The target is Peptidase M15 from Prevotellaceae.

Target sequence: MNKNNKKNRNMKRENTQHACPFRLTPHFTLEEMTHSETARLYDIDNTPTPEVIHNLQTLCTKVLEPLRKEFGPVRVTSGYRSAWLNHLVGGVKRSQHILGQAADIHIPDRRRGVGMLEFIFMTLDYDQLLLEHNAQGGEWIHVSYNESHNRCVMIPYYMGN

Starting minibinder sequence: MSDEEFKRKVKRILSKLLENYIENLKEIKELEKEVGKEEAEKQAEASYEFFKENEEFFKGLLE

Predicted complex (target, then binder):
Amino acid sequence: MNKNNKKNRNMKRENTQHACPFRLTPHFTLEEMTHSETARLYDIDNTPTPEVIHNLQTLCTKVLEPLRKEFGPVRVTSGYRSAWLNHLVGGVKRSQHILGQAADIHIPDRRRGVGMLEFIFMTLDYDQLLLEHNAQGGEWIHVSYNESHNRCVMIPYYMGN
Amino acid sequence: MSDEEFKRKVKRILSKLLENYIENLKEIKELEKEVGKEEAEKQAEASYEFFKENEEFFKGLLE
Repeated sequence: MNKNNKKNRNMKRENTQHACPFRLTPHFTLEEMTHSETARLYDIDNTPTPEVIHNLQTLCTKVLEPLRKEFGPVRVTSGYRSAWLNHLVGGVKRSQHILGQAADIHIPDRRRGVGMLEFIFMTLDYDQLLLEHNAQGGEWIHVSYNESHNRCVMIPYYMGN
Repeated sequence: MSDEEFKRKVKRILSKLLENYIENLKEIKELEKEVGKEEAEKQAEASYEFFKENEEFFKGLLE
């Protein structure tokens, strides 16, 4: 090890950068919940804290795994965002993505999106549930989970960024 | 998913939205004791506008 001393220090700091996928839950990895093309392109550090990792595990356990069980594989397009990354992508200052409490989920079309929305709305606990869209016609689901305070607020057609 | 299954899901959402709205009004009525009538009326109006916006969206999907 301490001929591997650099590696051990880096493992404490880089636990999220392990060569094998670090699994938050059986079907969701830390890498996919922290992945950002914007962060890659601009060399932005998007390393989560232990508290954020816990929140991501809770979100995956309470929302994403049940969703995957019902609909098959779920593609997360955005999970955790550092405050700086969130700012760059136009996220609001108090975005739950900064806390690891939210995920944006790809939907292939509105009908499948409404089916996923219905399932979450009717059967799961959640904080916010949004069907979002942008000016280019993209649509996705934004869902959040707050272990301390789930409001169960659904907004069915929200202008995102 | 079939048109019938899709519309059934939308109708389930609409029914639940109404249930949630009714429960929210009950909670606002209880809150009135703490925040006063004027604040409770503002929250009830906001709750109604929120419900109607959701209702309009999902009803539109049935057409």

All structures and binding changes described here are computational predictions rather than experimental observations.

The first mutant carries Glu53Lys, which reverses a charge on the binder's second helix, where Glu53 has no steady contact with the target. With this change, the binder is expected to bind less tightly. Lys53 makes no steady contact either, so the contacts do not explain the loss. The starting design remains the parent, the best design so far, on which each new mutant is built.

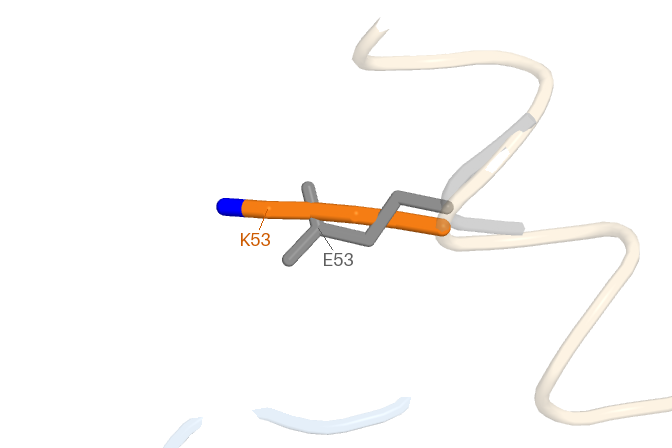
Glu53Lys, with the old side chain in gray and the new in orange; target residues, blue in close-ups, are too distant to appear here. Each close-up shows one of several predicted models, with close polar atoms joined by dashes; some don't hold up in repeat predictions, and the text doesn't count them.

Asn54Thr/Glu55Tyr changes two neighbors on the same helix. Asn54 rests against the target's Pro156, while Glu55 has no lasting partner on the target. In this model, the pair appears to leave the binder better at binding. Thr54 still rests on Pro156 and Tyr55 finds no lasting partner, so the source of the gain is unclear. Both changes are carried forward.

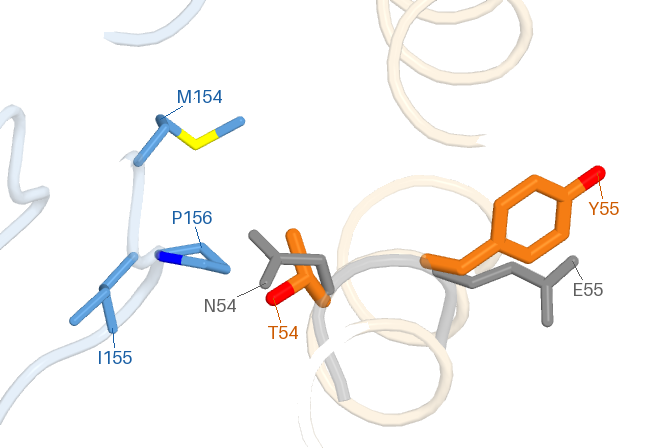
Asn54Thr/Glu55Tyr beside the target's Met154, Ile155 and Pro156.

Asn20Lys replaces a first-helix residue that only grazes the target's Phe121. Carrying it, the binder is predicted to be improved in binding relative to the parent. Lys20 lies against Phe121 and hydrogen bonds to the backbone of the target's Cys152. Elsewhere, the binder's Lys16 gains a hydrogen bond to the Phe121 backbone, and Thr54 now meets the target's Met154. Lysine probably suits the site because its long hydrocarbon stem can cover an aromatic ring while its amino group reaches a backbone carbonyl. This mutant becomes the parent.

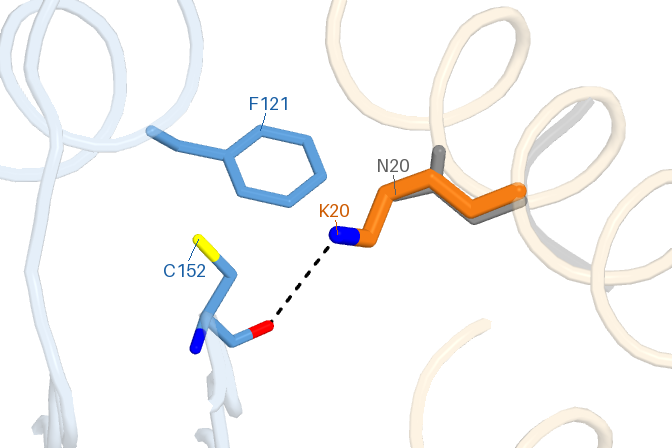
Asn20Lys with the target's Phe121 and Cys152.

Ile13Leu/Lys16Ile alters the middle of the first helix. Ile13 sits against the target's Glu118 and Phe121, while Lys16 touches Phe121 and Met122 in addition to making its hydrogen bond. The computed outcome for engagement of the target is a large loss. Leu13 keeps only Glu118, and Ile16 keeps its packing but cannot hydrogen bond. The binder's Arg12 gains contact with Met122, but its Leu17 leaves Phe121, Lys20 loses the bond to Cys152, and Thr54 leaves Met154. The fit around Phe121 seems to be disturbed, though the blame cannot be divided between the changes. Neither is kept.

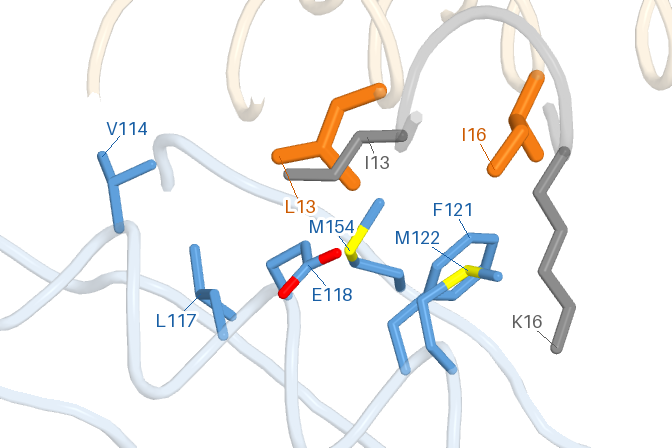
Ile13Leu/Lys16Ile among target residues including Glu118, Phe121 and Met122.

Met1Lys/Lys16Tyr puts a ring in place of Lys16, which lies on the target's Phe121 and Met122, and replaces Met1, which brushes the target's Arg111 and Gly115. This mutant's modelled grip is much looser than the parent's. Lys1 has no steady contact, while Tyr16 packs against the target's Phe121 and Met154 and hydrogen bonds to Tyr126 and the Cys152 backbone. The binder's Phe58 and Leu61 also pick up the target's Leu131 and Arg110, respectively. However, the target's Glu118 loses its salt bridge with Lys9 and its packing with Ile13, and Phe121 loses Leu17. The new contacts may come at the expense of the first helix's seating, and the parent is retained.

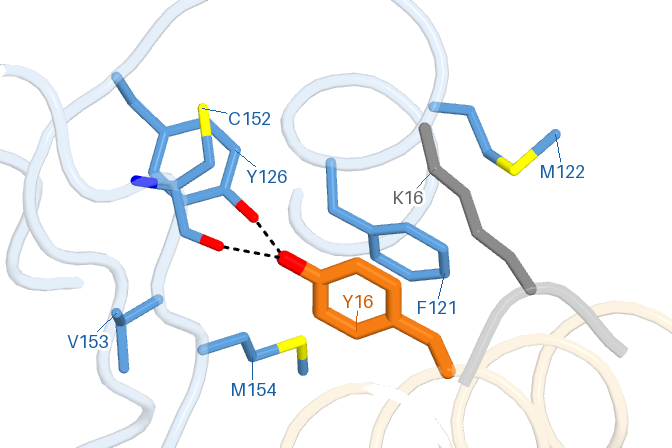
Lys16Tyr with target residues including Phe121, Tyr126, Cys152 and Met154.

Thr54Ala trims a side chain that touches the target's Met154 and Pro156. If this change is made, predicted binding is comparable. Ala54 keeps only Pro156, which suggests that the Met154 contact and the threonine hydroxyl add little. A tie does not replace the parent, so Thr54 stays.

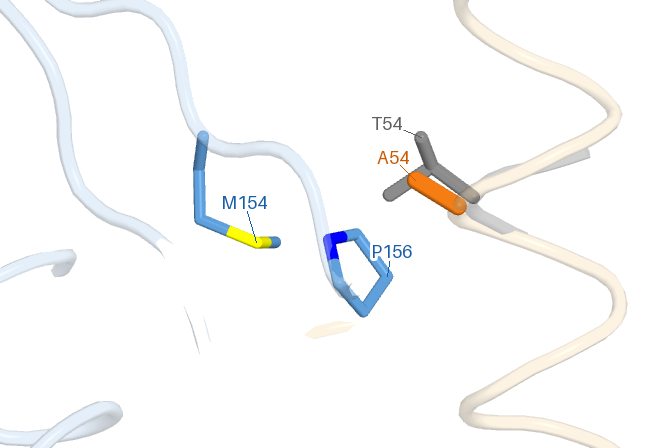
Thr54Ala beside the target's Met154 and Pro156.

Arg12Ala replaces an arginine that forms a salt bridge with the target's Glu118. With alanine here, the binder is expected to bind about as tightly. Ala12 only skims the target's Glu118 and Met122. The bridge appears dispensable, perhaps because the binder's Lys9 also pairs with Glu118. The parent keeps Arg12.

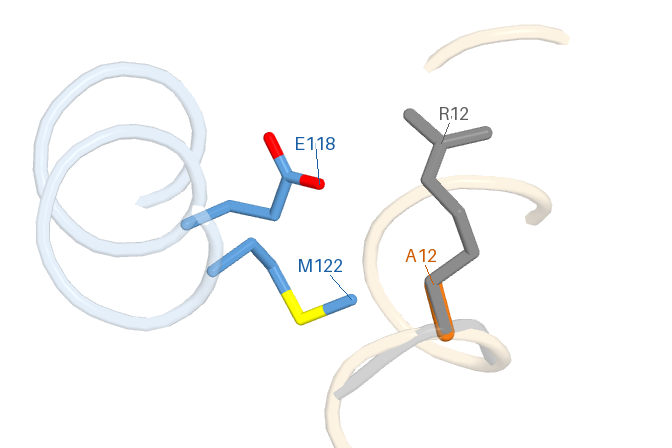
Arg12Ala with the target's Glu118 and Met122.

Ile13Tyr places an aromatic side chain where isoleucine meets the target's Glu118 and Phe121. In this model, the change appears to leave the binder far worse at binding. The mutant cannot be placed on the target with confidence, so its contacts are unknown. One plausible explanation is that tyrosine is too bulky for the space that isoleucine fills. The change is discarded.

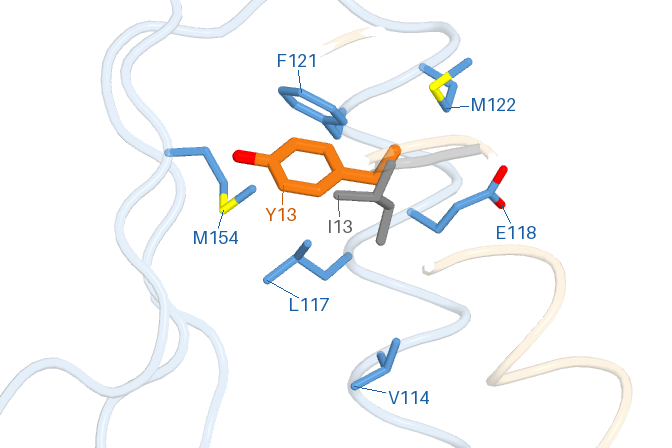
Ile13Tyr laid onto the parent's pose, among target residues including Leu117, Glu118 and Phe121.

Phe50Leu removes a second-helix ring that lies on the target's Val153 and Ile155. Carrying leucine, the binder is essentially unchanged in predicted binding. Leu50 retains only Ile155, and the binder's Lys16 loses its hydrogen bond to the target's Phe121. Neither the ring nor that bond seems essential, and the parent stands.

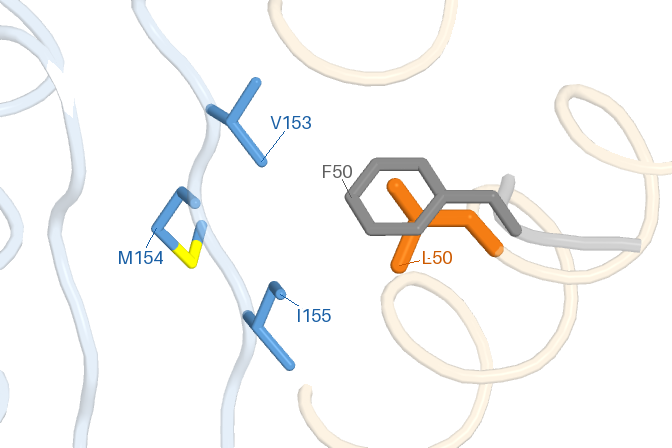
Phe50Leu beside the target's Val153, Met154 and Ile155.

Arg12Leu/Thr54Val makes two positions hydrophobic. Arg12 pairs with the target's Glu118, and Thr54 touches the target's Met154 and Pro156. The predicted outcome for engagement is a large loss. No reliable bound arrangement emerges, so there are no contacts to explain it. Alanine is tolerated at each position separately, which suggests that the trouble lies in the incoming side chains or in changing both at once. Both changes are dropped.

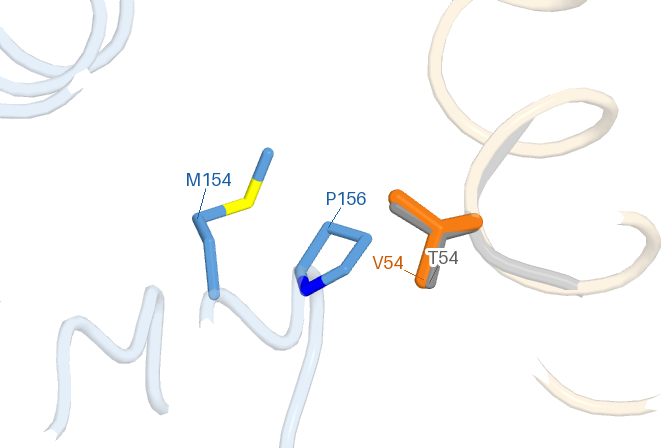
Thr54Val from the double mutant, laid onto the parent's pose beside the target's Met154 and Pro156.

Arg12Gln exchanges the arginine that bridges to the target's Glu118 for a neutral, polar residue. The mutant's computed grip is looser than the parent's. Gln12 makes only glancing contact with Glu118 and Met122, and the binder's Thr54 leaves the target's Met154. Other mutants give up the bridge or the Met154 contact without penalty, so neither loss alone explains this result. Arg12 stays.

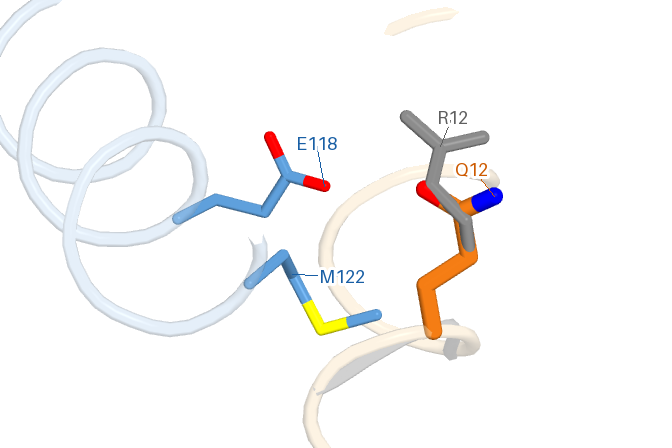
Arg12Gln with the target's Glu118 and Met122.

Phe6Tyr adds a hydroxyl to a first-helix ring that rests on the target's Arg111 and Val114. If this change is made, binding is expected to be comparable. Tyr6 keeps both partners, although the binder's Thr54 loses the target's Met154. The shared ring probably does the same job in either residue, and the parent keeps Phe6.

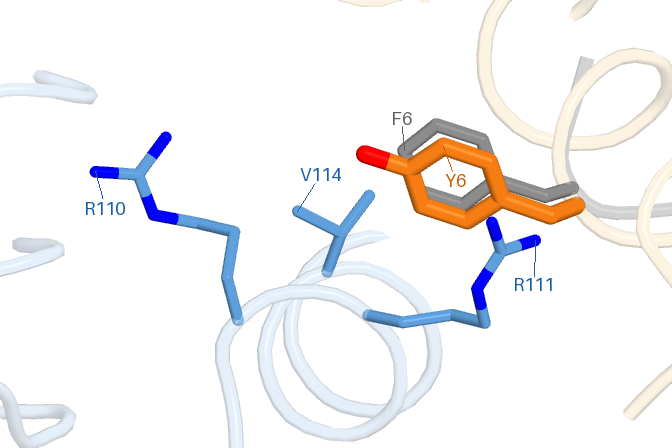
Phe6Tyr with the target's Arg110, Arg111 and Val114.

Ile13Met substitutes a flexible, unbranched chain for the isoleucine against the target's Glu118 and Phe121. With methionine, the binder is expected to bind less tightly. Met13 touches the same residues, so the partners alone do not account for the difference. Isoleucine's compact, branched shape may fit more closely, or lose less freedom on binding. Ile13 is retained.

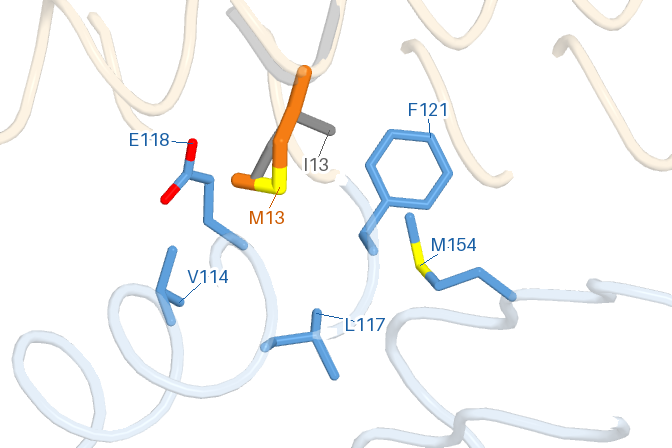
Ile13Met among target residues including Val114, Glu118 and Phe121.

Asp3Ser, at the start of the first helix, replaces an acid that forms a salt bridge with the target's Arg111. In this model, it appears to leave the binder no better or worse at binding. Ser3 scarcely reaches Arg111. The bridge may be worth little, as is common where water competes for the charges. The parent is unchanged.

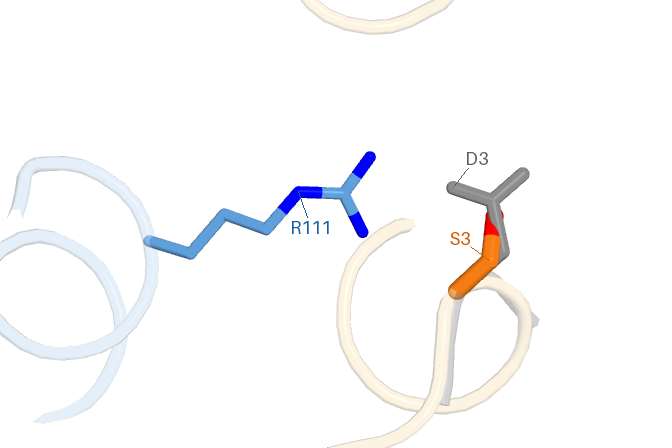
Asp3Ser beside the target's Arg111.

Leu17Gly removes a first-helix side chain that leans on the target's Phe121. Carrying glycine, the binder is predicted to be severely impaired relative to the parent. Gly17 hardly meets Phe121, and the binder's Lys16 loses its hydrogen bond to that residue. On the second helix, Thr54 and Phe58 lose the target's Met154 and Leu117, respectively. Glycine probably both leaves a gap in the hydrophobic packing and destabilizes the helix, which would explain why the effects spread. Leu17 stays.

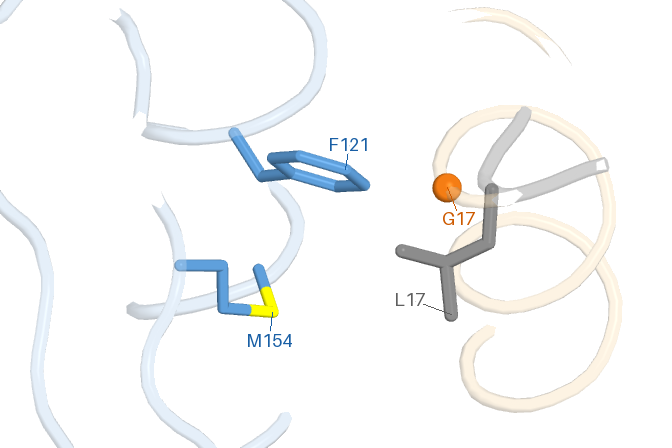
Leu17Gly with the target's Phe121 and Met154.

Phe6Tyr/Ile13Tyr combines two earlier changes, at the ring on the target's Arg111 and Val114 and the isoleucine on its Glu118 and Phe121. The modelled outcome for engagement is a large loss, and the binder's placement becomes uncertain. Because Phe6Tyr alone is neutral and Ile13Tyr alone is very damaging, position 13 is the likely cause. The mutant is set aside.

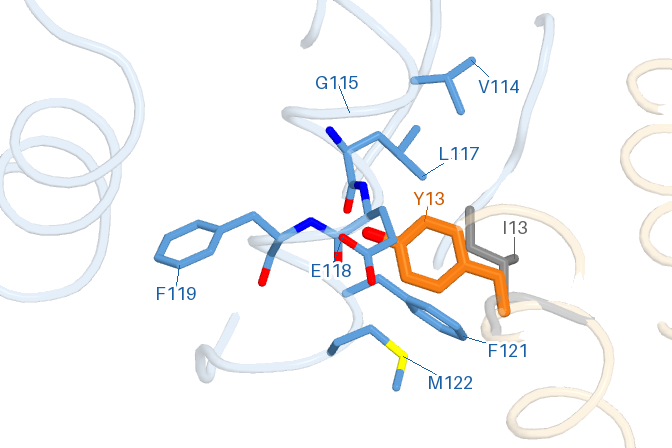
Ile13Tyr from the double mutant, laid onto the parent's pose among target residues including Val114, Glu118 and Phe121.

Phe50Met puts a flexible chain in place of the ring on the target's Val153 and Ile155. This mutant's predicted grip is about as tight as the parent's. Met50 merely brushes Val153, again suggesting that packing from this position contributes little. The parent keeps Phe50.

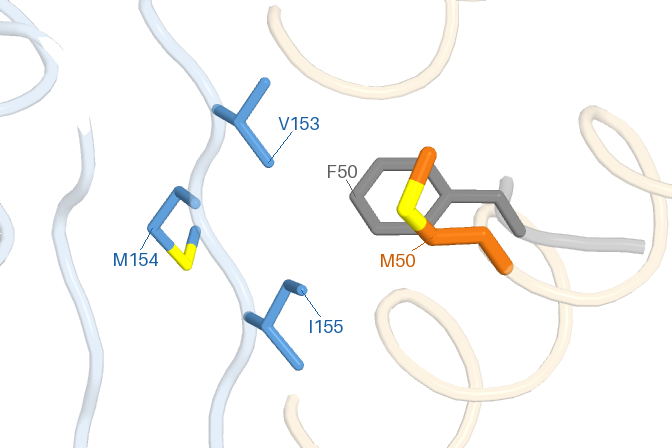
Phe50Met beside the target's Val153, Met154 and Ile155.

Phe50Ile replaces the same ring, on the target's Val153 and Ile155, with a branched chain. If this change is made, computed binding is comparable. Ile50 has no steady target contact, and the binder's Thr54 loses the target's Met154. Position 50 apparently need not touch the target at all. The change is not carried forward.

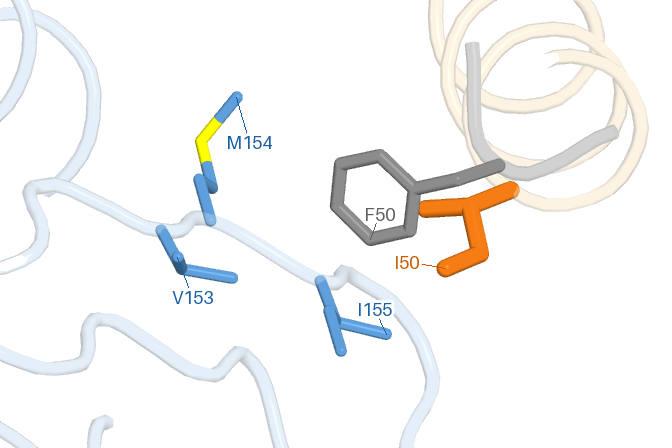
Phe50Ile with the target's Val153, Met154 and Ile155.

Asn24Glu adds a negative charge to the first helix, where Asn24 makes no persistent contact with the target. With this change, the binder is expected to bind more tightly. Glu24 makes no persistent contact either, so direct contacts do not explain the gain. Glutamate favors helices more than asparagine does and may stabilize the binder, or it may act through longer-range electrostatics. The change is kept.

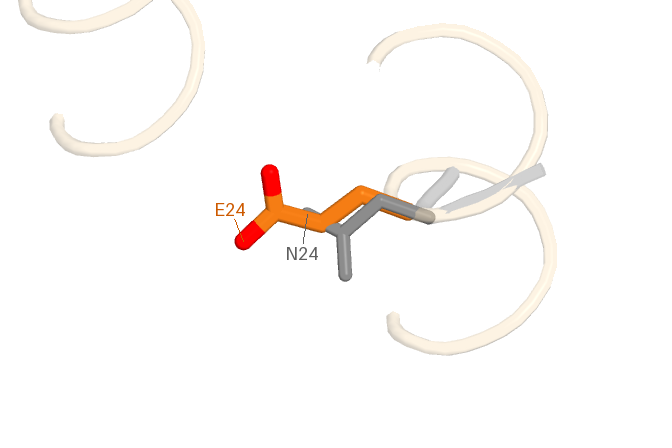
Asn24Glu, with no target residue near enough to be drawn.

The best design overall is therefore Asn20Lys/Asn24Glu/Asn54Thr/Glu55Tyr. It is predicted to bind far better than the starting design, and its interface is modelled with confidence.

Final sequence: MSDEEFKRKVKRILSKLLEKYIEELKEIKELEKEVGKEEAEKQAEASYEFFKETYEFFKGLLE

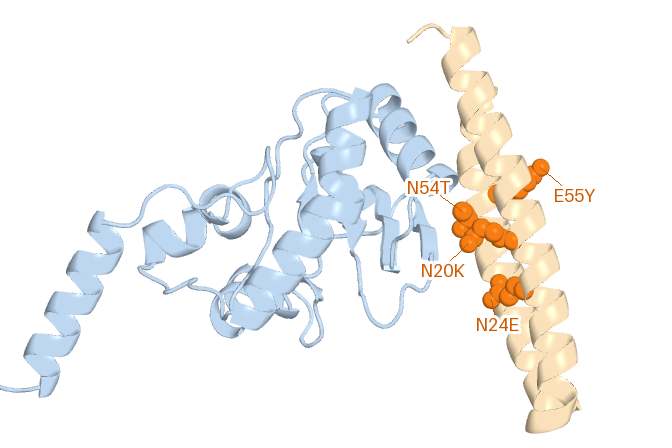
The final complex, with the target in pale blue, the binder in pale orange and the side chains that differ from the start as orange spheres.

The predictions favor a binder whose first helix fits closely around the target's Phe121. That means isoleucine at binder position 13, leucine at 17, and a lysine at 20 that covers the ring while reaching the target's Cys152 backbone. The binder's Lys16 is best retained, although it is only ever changed alongside another residue. An aromatic ring at position 6 covers the target's Arg111 and Val114, and Lys9 pairs with the target's Glu118. From the second helix, Phe57 and Phe58 cover a largely hydrophobic target surface that includes Leu117, Leu131, Met154, Pro156 and Tyr157. Positions 9, 57 and 58 are never varied, so their importance is inferred from contacts alone.

Around this center, the predictions favor Glu24 and the pairing of Thr54 with Tyr55 in the binder, with alanine serving about as well at 54. They tolerate several hydrophobic residues at 50, serine at 3 and alanine at 12. They disfavor glutamine at 12, lysine at 53, methionine at 13 and, much more strongly, tyrosine at 13, glycine at 17 and the Arg12Leu/Thr54Val pair. They also argue against gaining new contacts at the cost of the first helix's fit against the target's Glu118 and Phe121.